# Shaping a nanobody against a PIN domain-containing protein

The surface this nanobody covers on its target, a PIN domain-containing protein from Candidatus Gottesmanbacteria, is mostly helical. Nonpolar side chains, including Leu15, Leu52, Leu56 and Met64, lie among polar ones such as Gln16, Glu60 and His67. All structures and binding effects here are computed rather than measured.

Target sequence: MALYVLDSFALLAFLQKESGSGRVNDLLEKARKKQATVLFSEISLGEVYYILIRALGLEEANVMLAHILALPMTMTPVVRDSVLMAAQYKARGAISYADCFVVALAVAEHATVVTGDREFTAFEKDVDILWIDAP

Starting nanobody: QVQLQESGGGLVQSGGSLRLSCAASRNTSSPIYVGWYRQAPGNQRELVASIFSTGAINYVDSVKGRFTISRDIAENTVYLQMNSLNPEDTAVYYCKGVGLYRDGSEDYWGKGTQVTVSS

Computed backbone of the complex, before any changes:
Amino acid sequence: MALYVLDSFALLAFLQKESGSGRVNDLLEKARKKQATVLFSEISLGEVYYILIRALGLEEANVMLAHILALPMTMTPVVRDSVLMAAQYKARGAISYADCFVVALAVAEHATVVTGDREFTAFEKDVDILWIDAP
Amino acid sequence: QVQLQESGGGLVQSGGSLRLSCAASRNTSSPIYVGWYRQAPGNQRELVASIFSTGAINYVDSVKGRFTISRDIAENTVYLQMNSLNPEDTAVYYCKGVGLYRDGSEDYWGKGTQVTVSS
């Protein structure tokens, strides 16, 4: 069974049906059928949540949060080992700390990162990447 | 980017119906949220009904049972069916869409369409 980690970029693209979001949709459908596993870090959940709050306010953000939590994704809690691993990746360069948690999770689980955020090119030697907005 | 165009306003008698449309541009993106708002003279703009990209819907109490929001995904258009209209529904109706990015958000407002309900 293939393992994938979505970042916040991929989830937002899916929610808005952006170019390339079809790949995310296909993975989520496979996960619903138990043909793949889609992981999502709780750090990335927090990132999407605060973006929703700033854009829509708390009440409307909570409506969307309930939907996100119902998606066929496995939420990955944050533990000390994951924090320290993400910190090591953060120390390597100018990538957001949240993205370092995505990389750390993908490495730990031997999973493919699903993203359109080109910051992840810095980690192509560390993880496999499925680009959702590739040419 | 998303561009919104409203239509369907007009003059209608009390008890009548109107259907407002909010058409988004033909690009592949859909707003995560589309809301209908209204503003009567001297009042603040207020939410009437909203629909999320997930299909979730919200109505304010004053329109529940009379108004129905819906979406045609293929046409990228959101509708507001307004039934059993009364003079208190008279207002300019605005469509708002919201798009999200990793580093921010963008609000899109239509120009508004006048709805006038005569007694």

Numbering runs sequentially along each chain, not by an antibody scheme. Replacements are always in the binder, whose recognition loops are CDR1, CDR2 and CDR3. Each design is built on and compared with the current lead, initially the starting nanobody.

## 1. Y33Q/T54V

Problem: Would Y33Q/T54V likely compromise the binder's hold on the target?

Solution: Unlikely; the predicted hold tightens, and this becomes the current lead. In CDR1, Gln33 keeps tyrosine's contact with target Leu56 and adds a hydrogen bond to Glu60. In CDR2, Val54 meets target Met64 and His67 as threonine did, with a methyl replacing the hydroxyl. Either change could help.

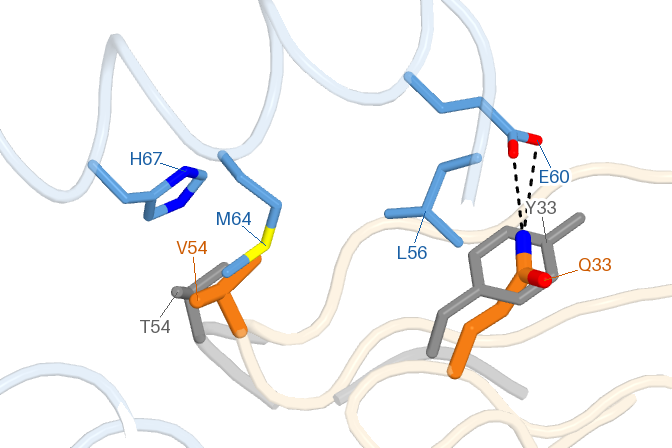
Y33Q/T54V beside target Leu56, Glu60, Met64 and His67, with old side chains gray, new ones orange and target residues blue. Throughout, dashed lines are the polar contacts of just the one model drawn; only those that persist from model to model count as bonds in the text.

## 2. S29N/R102E/S105D

Problem: How does S29N/R102E/S105D affect recognition of the target?

Solution: Predicted recognition suffers badly, and no reliable bound arrangement emerges. In the current lead, CDR3's Arg102 forms salt bridges with target Asp7, Glu47, Asp99 and Asp117, so glutamate there would probably be repelled. Binder Ser29 and Ser105, which touch target Glu18 and Ala55 respectively, change too and may share the blame.

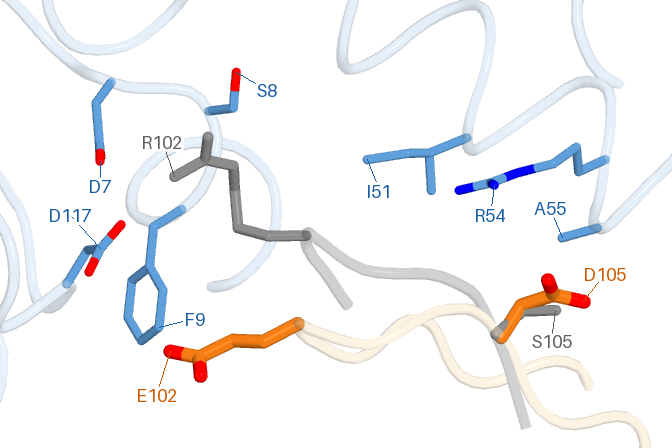
R102E/S105D with target Asp7, Phe9, Ala55 and Asp117.

## 3. P31L/G99L/D103R

Problem: Should P31L/G99L/D103R bind better or worse than the current lead?

Solution: Better; predicted binding improves, and all three carry forward. CDR3's Arg103 makes a salt bridge with target Glu119, where aspartate had no steady partner, so opposite charges plausibly help. The new leucines add no direct contact. Elsewhere, binder Asn58 gains a hydrogen bond to target Glu60, while Ser30 loses its backbone bond to target Gln16.

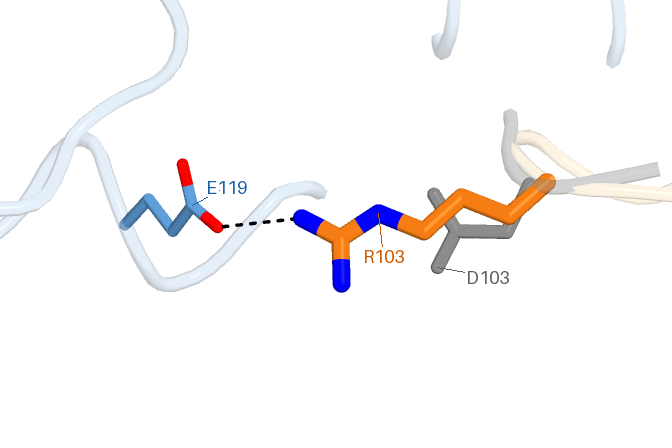
D103R with target Glu119.

## 4. L100A/S105L

Problem: Is L100A/S105L likely to loosen the binder's grip?

Solution: Unlikely; the predicted grip stays about the same, and the current lead remains. In CDR3, Ala100 gives up leucine's packing against target Leu12, Ile51 and Leu52 but keeps the backbone hydrogen bond to Gln16. Binder Leu105 now rests against target Arg54 and Ala55. That gain, with new packing elsewhere, may offset the loss.

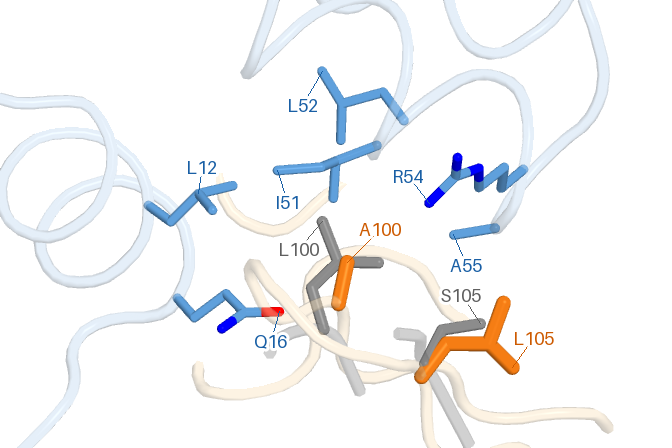
L100A/S105L with target Leu12, Gln16, Ile51, Leu52, Arg54 and Ala55.

## 5. S50V/D107N

Problem: What does S50V/D107N do to target recognition?

Solution: Predicted recognition looks essentially the same, so neither is kept. CDR2's Val50 cannot make serine's hydrogen bond to target Glu60, and CDR3's Asn107 loses a faint contact with target Ala55. Binder Ala56 gains packing against target His67. The Ser50 bond appears dispensable here, perhaps because Glu60 has other partners.

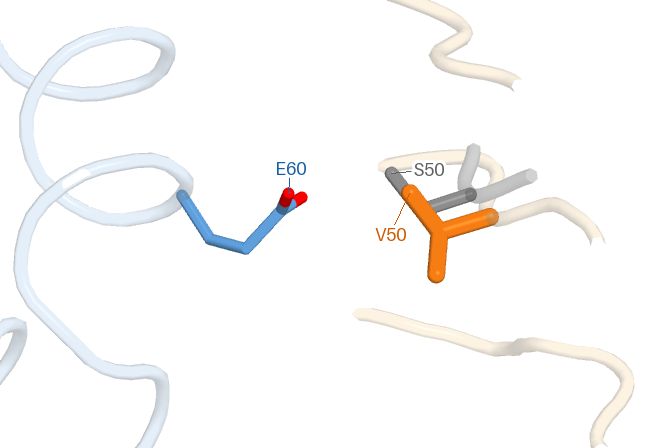
S50V with target Glu60.

## 6. V98M/Y101Q/R103K

Problem: Is V98M/Y101Q/R103K expected to bind better or worse than the current lead?

Solution: Much worse; predicted binding drops sharply. Within CDR3, Met98 adds target Ala55 to valine's contact with Leu56, and position 101 only grazes the target either way. Lys103 stays positive but loses the salt bridge to target Glu119. Arginine's broader charged tip may matter, though the contacts hardly explain so large a drop.

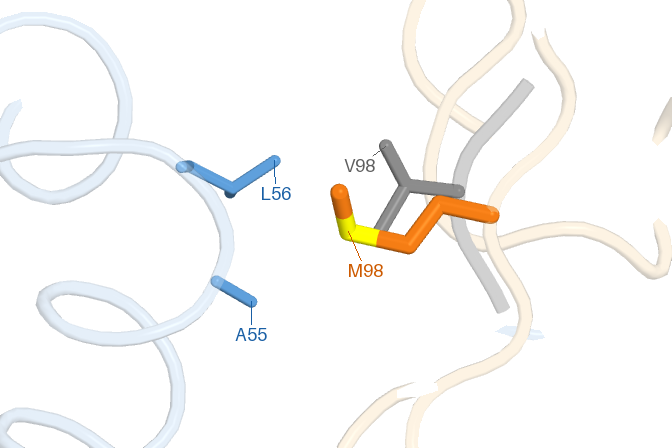
V98M with target Ala55 and Leu56.

## 7. S50N/S53N

Problem: Would S50N/S53N likely compromise the hold on the target?

Solution: Yes, the predicted hold weakens. Both CDR2 asparagines preserve serine's hydrogen bonds, Asn50 to target Glu60 and Asn53 to the backbone of target Leu15. However, binder Ile32 loses its packing against target Gln16. The larger side chains may nudge the loops out of place, though this is uncertain.

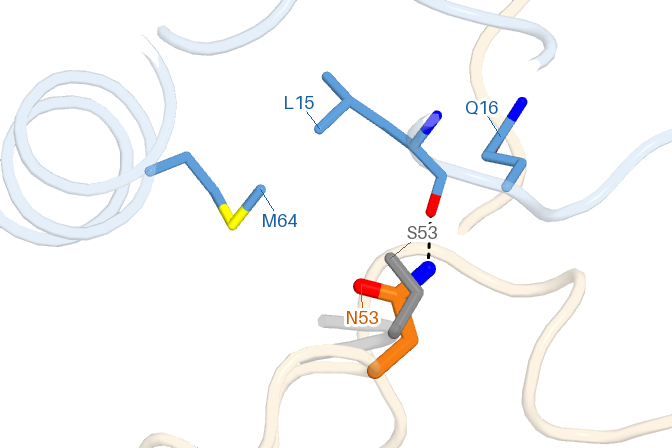
S53N with target Leu15, Gln16 and Met64.

## 8. L99P/R103I/S105T

Problem: How well is the target recognised after L99P/R103I/S105T?

Solution: Predicted recognition suffers severely, with no dependable model of the complex. Isoleucine cannot reproduce binder Arg103's salt bridge to target Glu119. Binder Leu99 and Ser105 only brush the target, but proline restricts the backbone and could reshape CDR3. These effects cannot be separated.

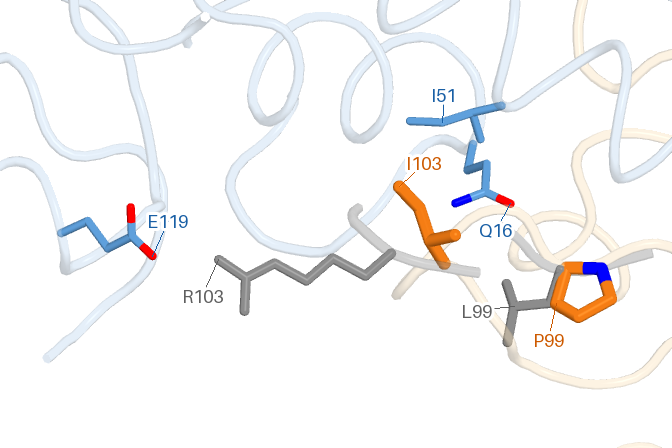
L99P/R103I overlaid on the current lead's pose, with target Gln16, Ile51 and Glu119.

## 9. S53A

Problem: Should S53A bind better or worse than the current lead?

Solution: Better; predicted binding improves, and this lone replacement carries forward. CDR2's Ala53 trades serine's hydrogen bond to the target's Leu15 backbone for packing against Gln16. Binder Phe52 and Ser105 gain packing against target Leu56 and Ala55 respectively, while Leu100 leaves target Leu52. A close fit here seems more valuable than a hydrogen bond, consistent with design 7.

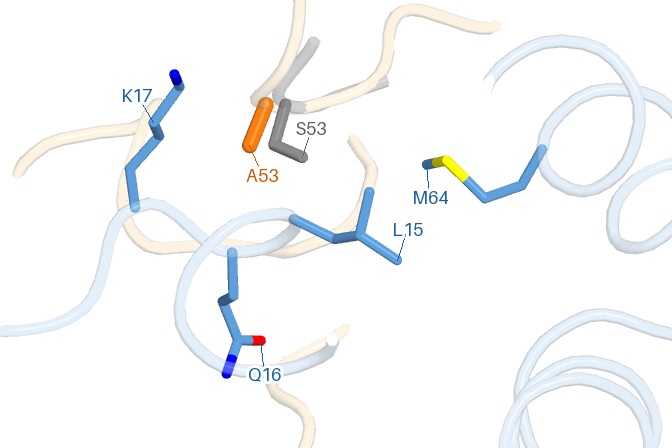
S53A with target Leu15, Gln16, Lys17 and Met64.

## 10. L31S/L100P

Problem: Is L31S/L100P likely to weaken the binder's hold?

Solution: Yes, the modelled hold loosens. CDR1's position 31 just skims target Gln16 either way. CDR3's Pro100 touches Gln16 but loses leucine's backbone hydrogen bond to it and its packing against target Ile51. Proline has no backbone NH and constrains the loop. Since alanine kept that bond in design 4, the backbone may matter more than the side chain.

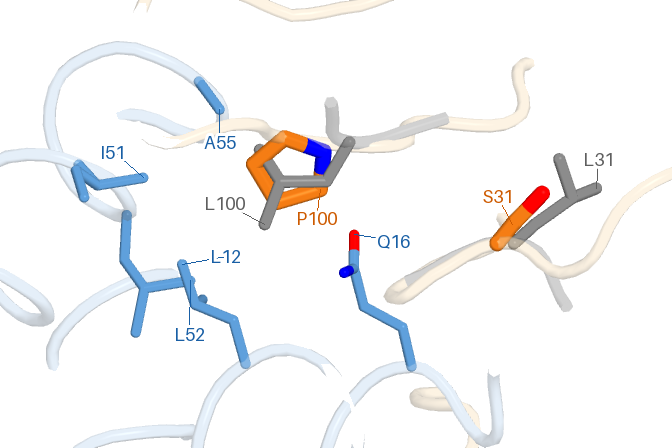
L31S/L100P with target Leu12, Gln16, Ile51 and Leu52.

## 11. I32L/A56V

Problem: What effect does I32L/A56V have on recognition?

Solution: Predicted recognition improves, giving a new current lead. CDR1's Leu32 keeps isoleucine's contacts with target Leu15 and Gln16, including a backbone hydrogen bond, and exchanges Met64 for Leu52 and Leu56. CDR2's Val56 settles against target His67, which alanine only grazed, and binder Val54 reaches target Phe14. Both replacements plausibly fill the surface better.

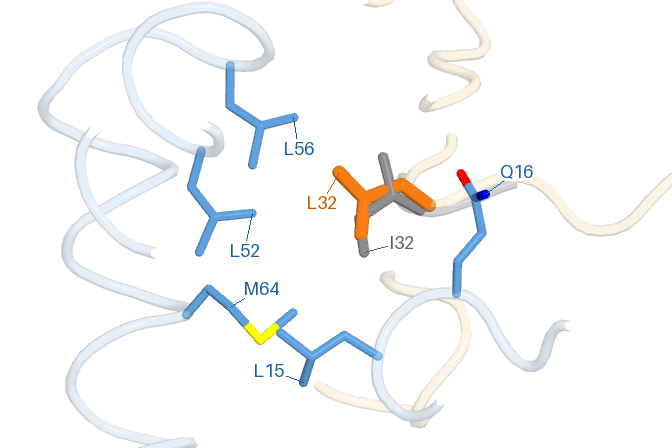
I32L with target Leu15, Gln16, Leu52, Leu56 and Met64.

## 12. S30Y/S105M

Problem: Would S30Y/S105M bind better or worse than the current lead?

Solution: Worse; predicted binding drops. CDR1's Ser30 hydrogen-bonds to the backbone of target Lys17, whereas tyrosine merely leans on that residue. Binder Leu32 also loses its backbone bond to target Gln16, and Met105 touches target Ala55 just as serine did. The missing bonds are the likeliest cause.

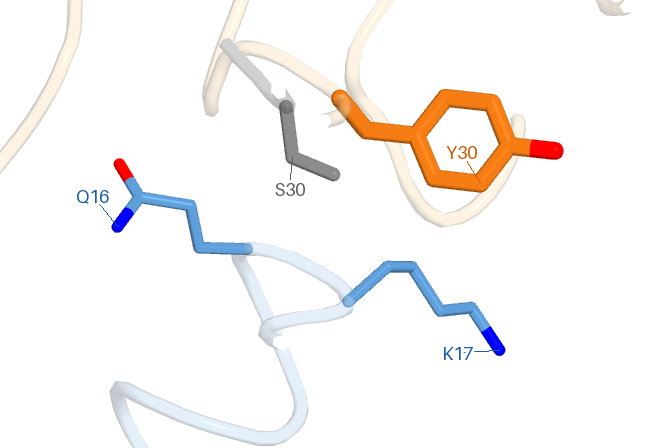
S30Y with target Gln16 and Lys17.

## 13. L32Y/V56N

Problem: Would L32Y/V56N likely compromise the binder's grip?

Solution: Yes, the predicted grip weakens greatly. Binder Tyr32 adds target Met64 to its contacts but loses the backbone bond to Gln16, while binder Asn56 gains a hydrogen bond to target His67. Binder Gln33 and Phe52 both leave target Leu56. The bulky ring may disturb neighbouring packing, and new salt bridges from binder Arg102 do not compensate.

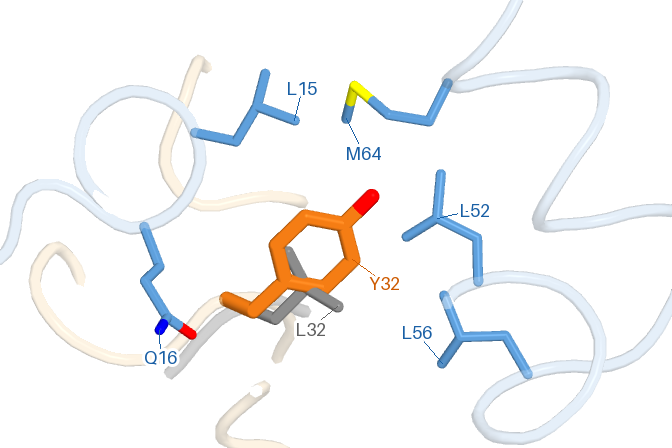
L32Y with target Leu15, Gln16, Leu52, Leu56 and Met64.

## 14. S30T/S105R

Problem: How does recognition respond to S30T/S105R?

Solution: Predicted recognition suffers. CDR3's Arg105 adds a hydrogen bond to the backbone of target Arg54. Yet binder Thr30, despite its hydroxyl, loses serine's bond to target Lys17, and Leu32's bond to target Gln16 disappears again. Together with design 12, this suggests that position 30 has little spare room.

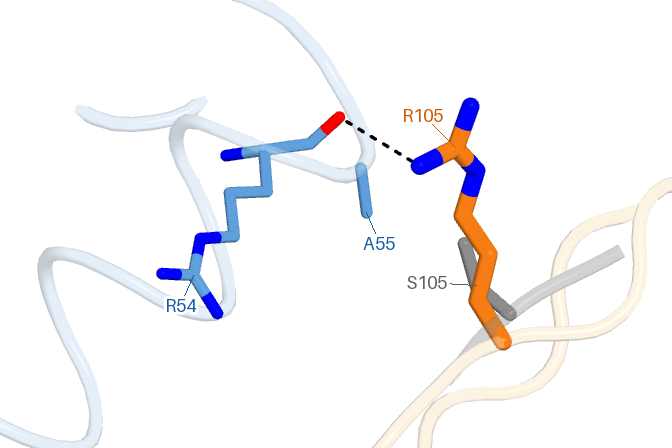
S105R with target Arg54 and Ala55.

## 15. V56T/V98I/S105F

Problem: Should V56T/V98I/S105F bind better or worse than the current lead?

Solution: Worse; computed binding drops. In CDR3, Ile98 adds contact with target Ala55, and Phe105 with target Arg54. In CDR2, Thr56 swaps valine's packing against target His67 for a hydrogen bond, and Asn58 leaves target Val63. Lost CDR2 packing may outweigh the additions, though no replacement is isolated.

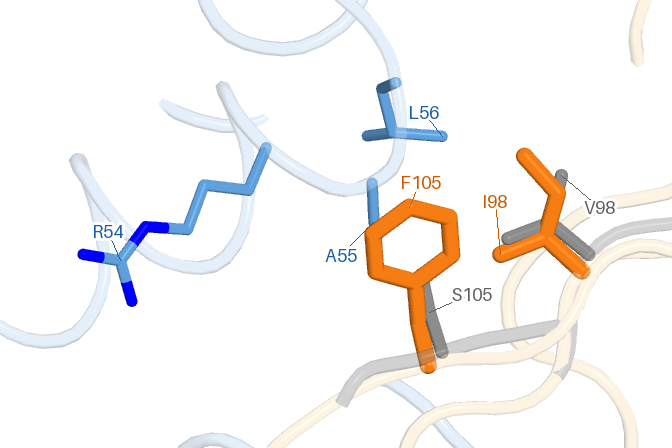
V98I/S105F with target Arg54, Ala55 and Leu56.

## 16. V56Y

Problem: Is V56Y likely to compromise the hold on the target?

Solution: Yes, the predicted hold weakens. CDR2's Tyr56 keeps valine's contact with target His67 and reaches Met64, but binder Val54 loses its own contact with Met64. The ring appears to displace a neighbour, suggesting that a compact side chain fits better.

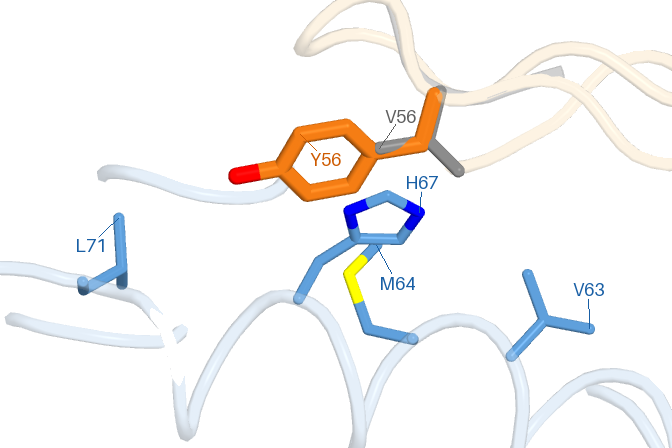
V56Y with target Val63, Met64, His67 and Leu71.

## 17. F52V/V54D/V56N

Problem: What does F52V/V54D/V56N mean for recognition of the target?

Solution: Predicted recognition suffers heavily, and no convincing complex forms. In the current lead, CDR2's Phe52 covers target Leu56, Glu60 and Met64, Val54 meets Phe14, Leu15 and Met64, and Val56 touches His67. Shrinking the first and making the others charged or polar probably dismantles this largely hydrophobic contact.

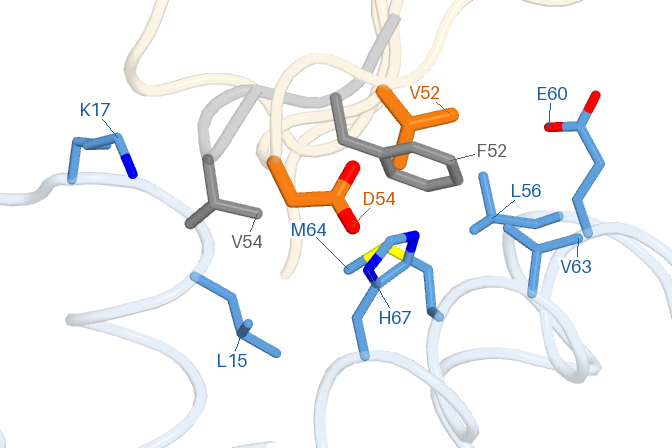
F52V/V54D with target Leu15, Leu56, Glu60, Met64 and His67.

## What this target wants from a binder

Design 11 is the best overall, predicted to bind far better than the start, with a confidently modelled interface. It carries P31L/I32L/Y33Q/S53A/T54V/A56V/G99L/D103R.

Final nanobody: QVQLQESGGGLVQSGGSLRLSCAASRNTSSLLQVGWYRQAPGNQRELVASIFAVGVINYVDSVKGRFTISRDIAENTVYLQMNSLNPEDTAVYYCKGVLLYRRGSEDYWGKGTQVTVSS

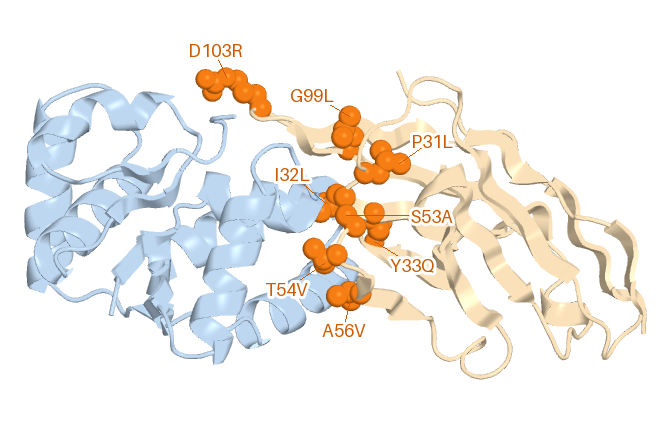
The final complex, with target pale blue, binder pale orange and side chains that differ from the start as orange spheres.

The predictions favor closely fitted nonpolar side chains at binder Leu32, Phe52, Val54 and Val98, covering the patch around target Leu15, Leu56 and Met64. They also favor small Ala53 beside target Gln16 and compact Val56 against target His67. Only positions 53 and 56 are tested alone, so the other preferences are less certain.

Hydrogen bonds frame this patch: binder Ser30 to the target's Lys17 backbone, the backbones of binder Leu32 and Leu100 to target Gln16, and binder Gln33, Ser50 and Asn58 to target Glu60. The predictions also favor keeping binder Arg102 and Arg103, plausibly because the nearby target surface is acidic, although their salt bridges are not steady features of the final model.

The predictions argue against aromatic bulk at binder positions 30, 32 and 56, polar replacements at 54 and 56, proline at 99 or 100, and negative charge at 102. No design that enlarges Ser105 improves predicted binding. An added contact seems worthwhile only when the surrounding packing and backbone bonds largely survive.